# Computed Effects of Single Substitutions in a Minibinder Against a Sulfotransferase Family Protein

The target was a sulfotransferase family protein; the chain shown may be only one domain of it. Enzymes of this family transfer sulfate groups to their substrates.

Target sequence: MTQHDGKIFGIGFYKTGTTTLYDALRILGYHTVNGDKLGSYPGADDGATLLRRIQAGDYRLPTFDMFEAFTDNPYFSIWRQIYDQFPDARYILTVRDERRWIDSCEKFFRNRRMRPMREWMFGEHANPASSPEARQAWLDAYRAHNAAVRAFFAARGAQYFELDPTTEGSWDRLCTFLGAPLPDLPWPHANPTRRDQPWRPAWRRLKRGLGLERRDPGDRDEE

The binder was a 65-residue minibinder with three helices.

Starting design: MTREEFRKLQDRILEIAREVAKSESQAQKIADLGSEAVSKWMKAGMSAEEALEKFKRKLLEVFGQ

The site combined target helices, including the stretches around Tyr22 to Ile27 and Trp199 to Leu210, with loops around His31, Tyr41 to Pro42 and Pro188 to Leu212. It offered a greasy surface (Trp203, Leu206, Leu210, Leu212) beside charged residues (Asp23, Arg26, Lys37, Glu68). Binder helix 2 crossed the middle of this site, with helices 1 and 3 on either side.

All structures and binding outcomes reported here were computed, not measured. In each trial, a substitution was made in the template, meaning the best design so far, and compared with it.

## 1. Ala37→Asn

Binder Ala37, on helix 2, sat against target Leu210. The Ala37→Asn variant was built from the template and was predicted to be a far weaker binder, so the template kept Ala37. The model gave no trustworthy placement for the variant, leaving the contacts of Asn37 unknown. A likely reason is that a larger, polar side chain suited the greasy Leu210 poorly.

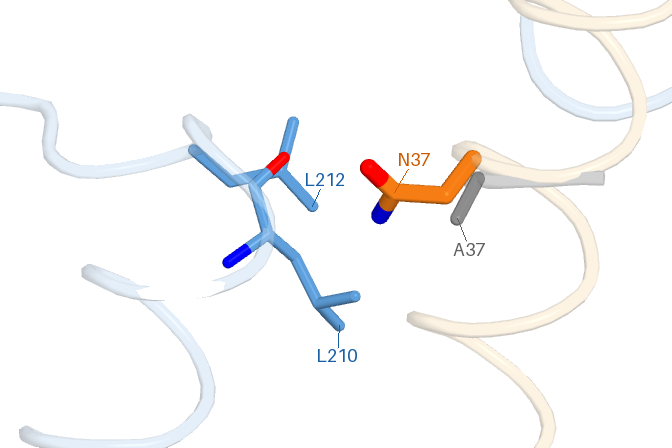
Close-up of Ala37→Asn with target residues Leu210 and Leu212; the old side chain is gray, the new one orange and the target's residues blue. Dashes in these pictures mark polar contacts in a single prediction; the description keeps to bonds found in a majority of the models.

## 2. Leu33→Gly

Binder Leu33, in the middle of helix 2, packed against target Trp203, Leu206, Lys207 and Leu212. Once Leu33→Gly was adopted, the binder was predicted to bind the target more loosely, and Leu33 stayed in the template. Gly33 made only marginal contact with Leu210 and Leu212. The loss probably reflects the missing side chain, which had filled a largely hydrophobic patch.

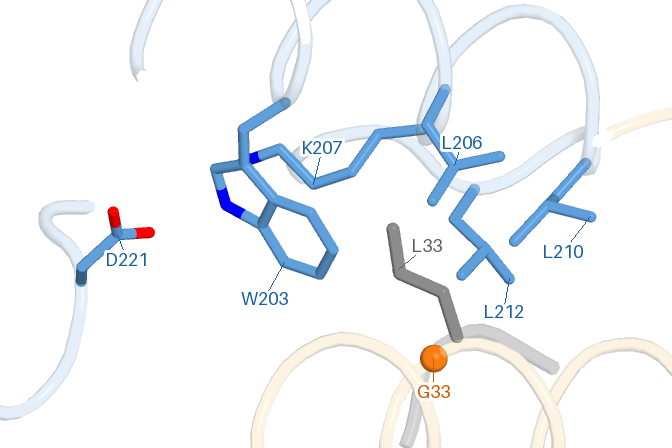
Close-up of Leu33→Gly with target residues Trp203, Leu206, Lys207, Leu210, Leu212 and Asp221.

## 3. Lys43→Glu

Binder Lys43, near the end of helix 2, lightly touched target Gly39 and Tyr41. Scoring of Lys43→Glu suggested essentially unchanged binding to the target, and the substitution was not carried forward. Glu43 made only slight contact with Pro42. Even a reversal of charge apparently mattered little here, plausibly because neither side chain had a charged partner on the target.

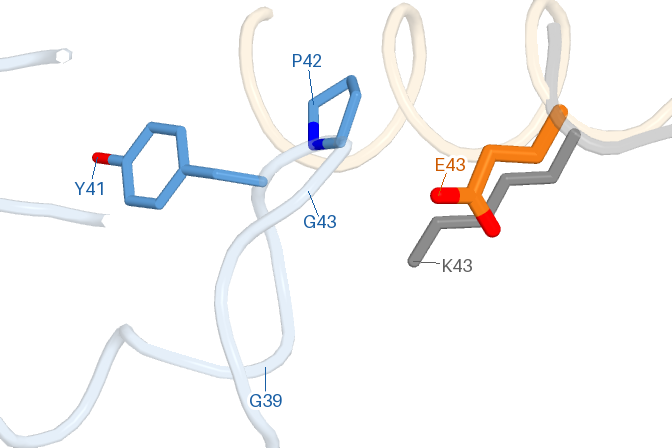
Close-up of Lys43→Glu with target residues Gly39, Tyr41, Pro42 and Gly43.

## 4. Glu36→Asp

Binder Glu36, on helix 2, packed against target Ser40 and Leu212, with the like charge of target Asp221 nearby. Put simply, Glu36→Asp was predicted to make the binder stick to the target less tightly, so Glu36 was retained. Asp36 formed a salt bridge with target Lys37 and still packed on Leu212, but its contact with Ser40 was gone. Elsewhere, binder Lys29 gained a salt bridge with target Asp23, and the backbone of binder Glu61 gained a hydrogen bond to target Arg205, while binder Ser35 lost its packing on Tyr41. The gains do not explain the poorer result; the shorter side chain's reduced packing may have contributed.

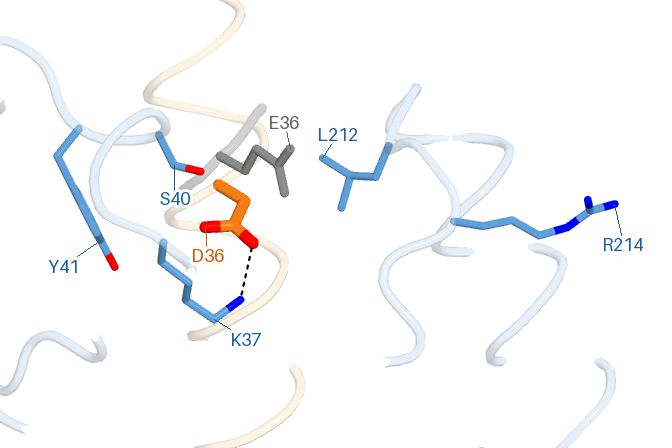
Close-up of Glu36→Asp with target residues Lys37, Ser40, Tyr41, Leu212 and Arg214.

## 5. Gln28→Glu

Binder Gln28, on helix 2, packed against target Arg26. Due to Gln28→Glu, the interaction was predicted to be severely undermined, and the template kept Gln28. No reliable arrangement of the complex emerged, so the contacts of Glu28 cannot be described. A negative charge near Arg26 would ordinarily be expected to attract it, so the known contacts do not account for this result.

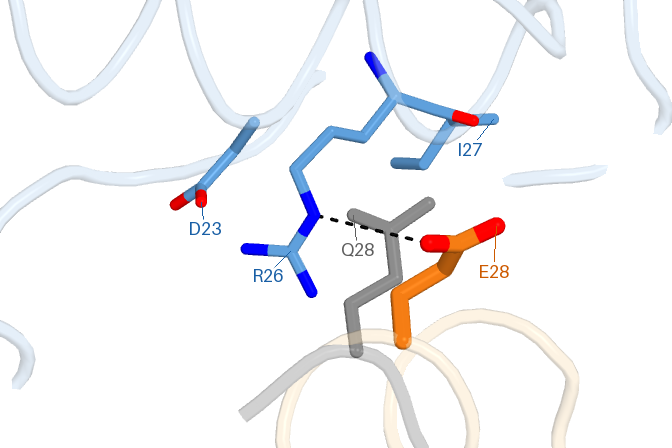
Close-up of Gln28→Glu with target residues Asp23, Arg26 and Ile27.

## 6. Arg7→Trp

Binder Arg7, on helix 1, packed against target His31 and formed a salt bridge with target Glu68. The Arg7→Trp variant, built from the template, was predicted to be the stronger binder, and it became the new template. Trp7 packed on His31, Met66 and Glu68, and its side chain hydrogen-bonded to the backbone of Met66. Binder Arg3 also gained packing on Met66 and binder Asp32 on Lys37, while binder Ser35 lost its contact with Tyr41. The broad aromatic surface probably more than repaid the lost salt bridge.

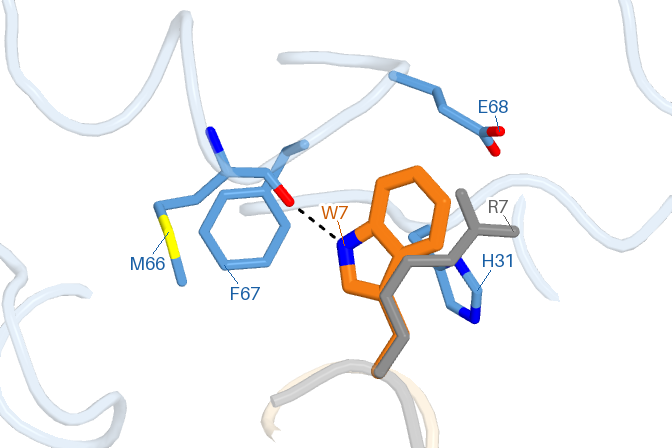
Close-up of Arg7→Trp with target residues His31, Met66, Phe67 and Glu68.

## 7. Lys29→Arg

In the template now carrying Trp7, binder Lys29, on helix 2, packed against target Trp203. Once Lys29→Arg was adopted, the binder was predicted to bind the target far more tightly, and Arg29 joined Trp7 in the template. Arg29 kept the packing on Trp203 and added a salt bridge with target Asp23, despite the like charges of target Arg26 and Lys37 nearby. Binder Ser25 gained a side-chain hydrogen bond to the backbone of His189, and binder Gln28 gained one to Arg26. The new pairing of opposite charges with Asp23 is a likely contributor.

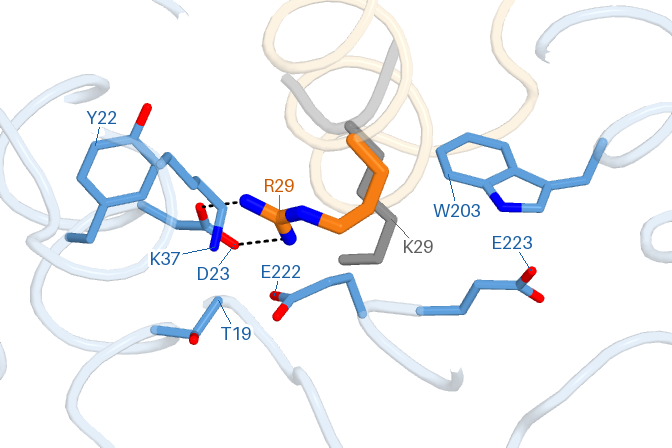
Close-up of Lys29→Arg with target residues Thr19, Tyr22, Asp23, Lys37, Trp203, Glu222 and Glu223.

## 8. Ser39→Gln

Binder Ser39, on helix 2, grazed target Gly39, Ser40, Tyr41 and Pro42. Scoring of Ser39→Gln suggested poorer binding to the target, so Ser39 remained. Gln39 nonetheless packed on Tyr41 and Pro42, and its side chain hydrogen-bonded to the backbone of Ser40; binder Trp7 also gained packing on Met66. These added contacts do not explain the decline, though the larger side chain may have carried a cost they do not reveal.

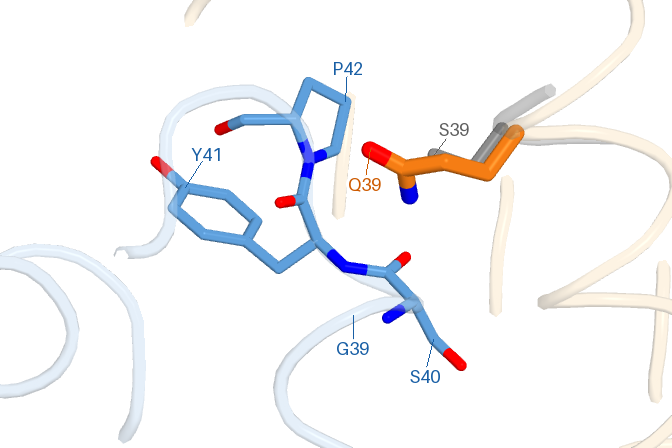
Close-up of Ser39→Gln with target residues Gly39, Ser40, Tyr41 and Pro42.

## 9. Ser25→Gln

Binder Ser25, at the start of helix 2, made a side-chain hydrogen bond to the backbone of target His189. Put simply, Ser25→Gln was predicted to make the binder stick to the target less tightly, and it was not adopted. Gln25 kept that bond, added a hydrogen bond to Asp23 and packed on Pro188. However, binder Asp11 lost both its hydrogen bond to and packing on His31, and binder Glu24 lost its packing on Ile27. The larger residue's local gains may have been outweighed by these losses.

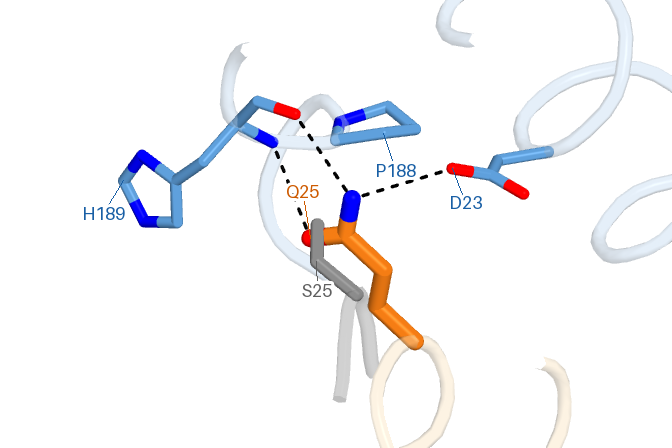
Close-up of Ser25→Gln with target residues Asp23, Pro188 and His189.

## 10. Leu33→Tyr

Binder Leu33 still packed against target Trp203, Leu206, Lys207 and Leu212. Due to Leu33→Tyr, the interaction was predicted to be essentially undisturbed, and the template kept Leu33. Tyr33 held the contacts with Trp203, Lys207 and Leu212 but not Leu206, while binder Ile30 shifted its packing from Leu206 to Trp203. Unlike glycine at this position, tyrosine probably supplied enough bulk and aromatic surface to cover the patch.

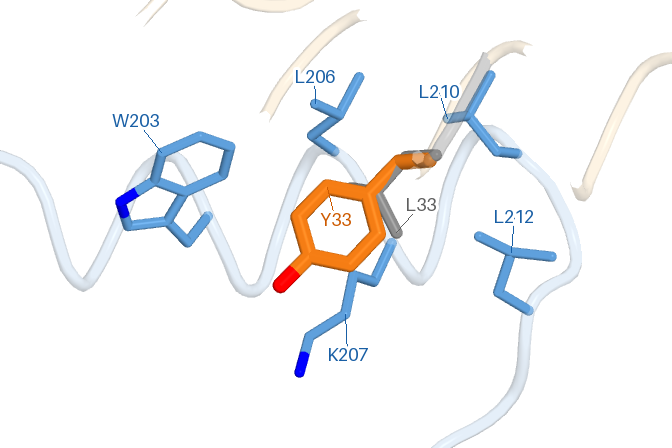
Close-up of Leu33→Tyr with target residues Trp203, Leu206, Lys207, Leu210 and Leu212.

## 11. Asp32→Leu

Binder Asp32, on helix 2, formed a salt bridge with target Arg26, hydrogen-bonded to target Tyr22 and packed on Tyr22 and Lys37. The Asp32→Leu variant, built from the template, was predicted to be the weaker binder, so Asp32 stayed. Leu32 packed only on Tyr22. Binder Asp11 gained a salt bridge with Arg26 and binder Glu36 packed on Ser40, but the hydrogen bond from binder Gln28 to Arg26 disappeared. The likely reason is that leucine could not replace the charge and polarity of Asp32.

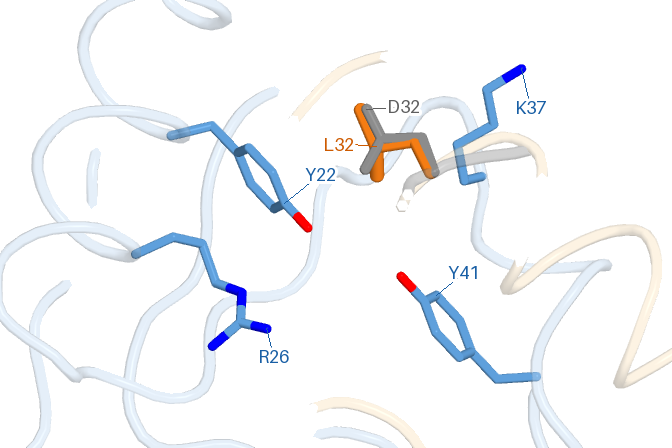
Close-up of Asp32→Leu with target residues Tyr22, Arg26, Lys37 and Tyr41.

## 12. Phe6→His

Binder Phe6, on helix 1, packed against target Tyr41, Met66 and Phe67. Once Phe6→His was adopted, the binder was predicted to bind the target about as before, and Phe6 was kept. His6 packed only on Met66. The reduced contacts would suggest a loss, so they do not explain why binding appeared to hold steady.

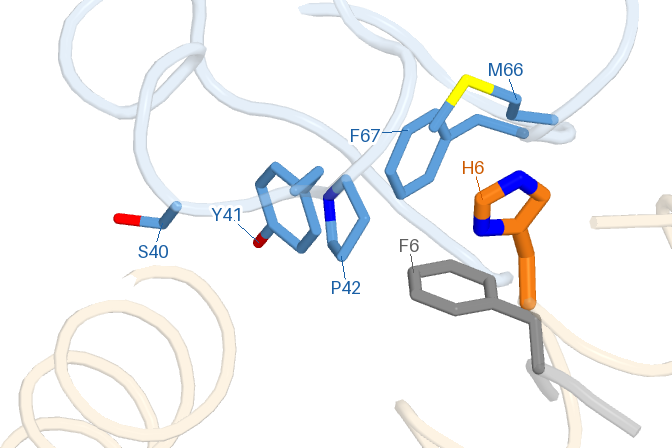
Close-up of Phe6→His with target residues Ser40, Tyr41, Pro42, Met66 and Phe67.

## 13. Lys40→Arg

Binder Lys40, on helix 2, made a side-chain hydrogen bond to the backbone of target Gly211. Scoring of Lys40→Arg suggested nearly unchanged binding to the target, and the template retained Lys40. Arg40 preserved the bond and packed on Leu212, but came near the like charge of target Arg214. That repulsion may have offset the extra packing.

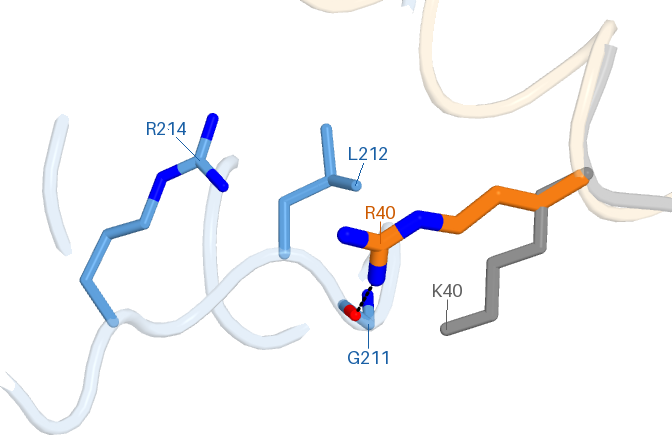
Close-up of Lys40→Arg with target residues Gly211, Leu212 and Arg214.

## 14. Phe63→Tyr

Binder Phe63, on helix 3, packed against target Trp199 and Ala202. Put simply, Phe63→Tyr was predicted to make the binder stick to the target much as before, and it was not carried forward. Tyr63 packed on Ala202 and Leu206, giving up Trp199. Both residues are aromatic and similar in size, which probably explains the small effect.

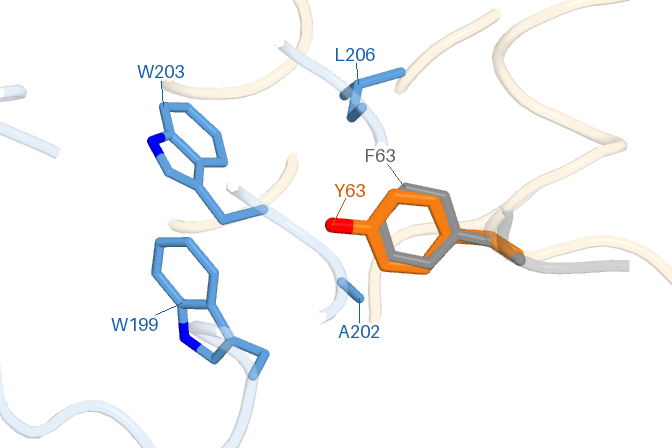
Close-up of Phe63→Tyr with target residues Trp199, Ala202, Trp203 and Leu206.

## 15. Val62→Leu

Binder Val62, on helix 3, packed against target Ala202, Arg205 and Leu206. Due to Val62→Leu, the interaction was predicted to be more or less undisturbed, and Val62 remained. Leu62 kept Arg205 and Leu206 but lost Ala202. Binder Ile30 also lost its packing on Leu206, and binder Phe63 its packing on Trp199 and Ala202. The similar hydrophobic character of the two residues may have helped, though the lost contacts leave the steady result partly unexplained.

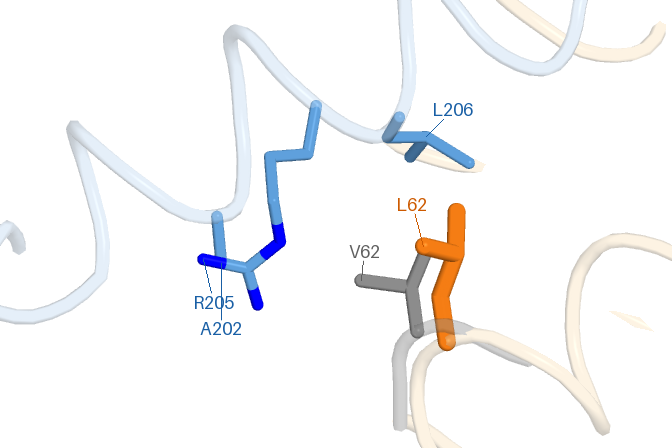
Close-up of Val62→Leu with target residues Ala202, Arg205 and Leu206.

## The best design

The best design overall was the template carrying Arg7→Trp and Lys29→Arg. It was predicted to bind far more tightly than the starting design.

Final design: MTREEFWKLQDRILEIAREVAKSESQAQRIADLGSEAVSKWMKAGMSAEEALEKFKRKLLEVFGQ

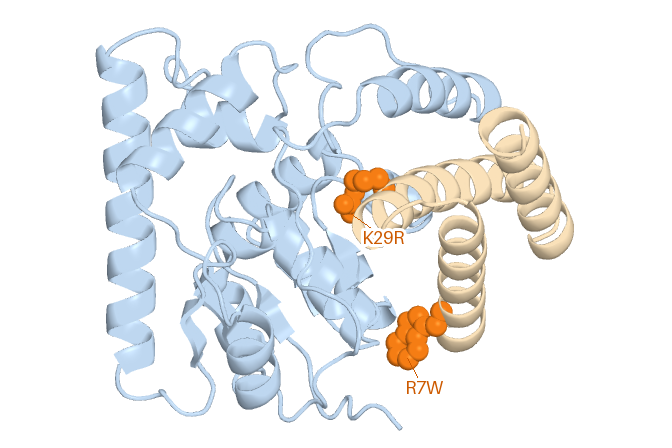
The whole final complex, with the target in pale blue, the binder in pale orange and the side chains that differ from the start as orange spheres.

## What this target wants from a binder

The predictions favor a helix 2 that combines hydrophobic packing with well-placed charge. Position 33 needs bulk against Trp203, Lys207 and Leu212: leucine and tyrosine served about equally, glycine did not. Position 37 favors small alanine beside Leu210, with asparagine strongly disfavored. Position 32 favors aspartate, facing Arg26 and Tyr22, over leucine. Position 29 favors arginine, which can pair with Asp23 while packing on Trp203.

On helix 1, position 7 favors tryptophan over arginine, against His31, Met66 and Glu68. Position 6 tolerated histidine in place of phenylalanine. On helix 3, positions 62 and 63 accepted close hydrophobic or aromatic relatives, and on helix 2 position 40 accepted either basic residue. Position 43, at the edge, seemed insensitive even to charge reversal.

The predictions advise against glutamate at position 28, aspartate at 36, and glutamine at 25 or 39. Several of these variants gained polar contacts yet were predicted to bind less well, so a new hydrogen bond or salt bridge is not sufficient evidence of improvement. Each of these lessons rests on only one or two substitutions per position, and remains a computed expectation until binding is tested.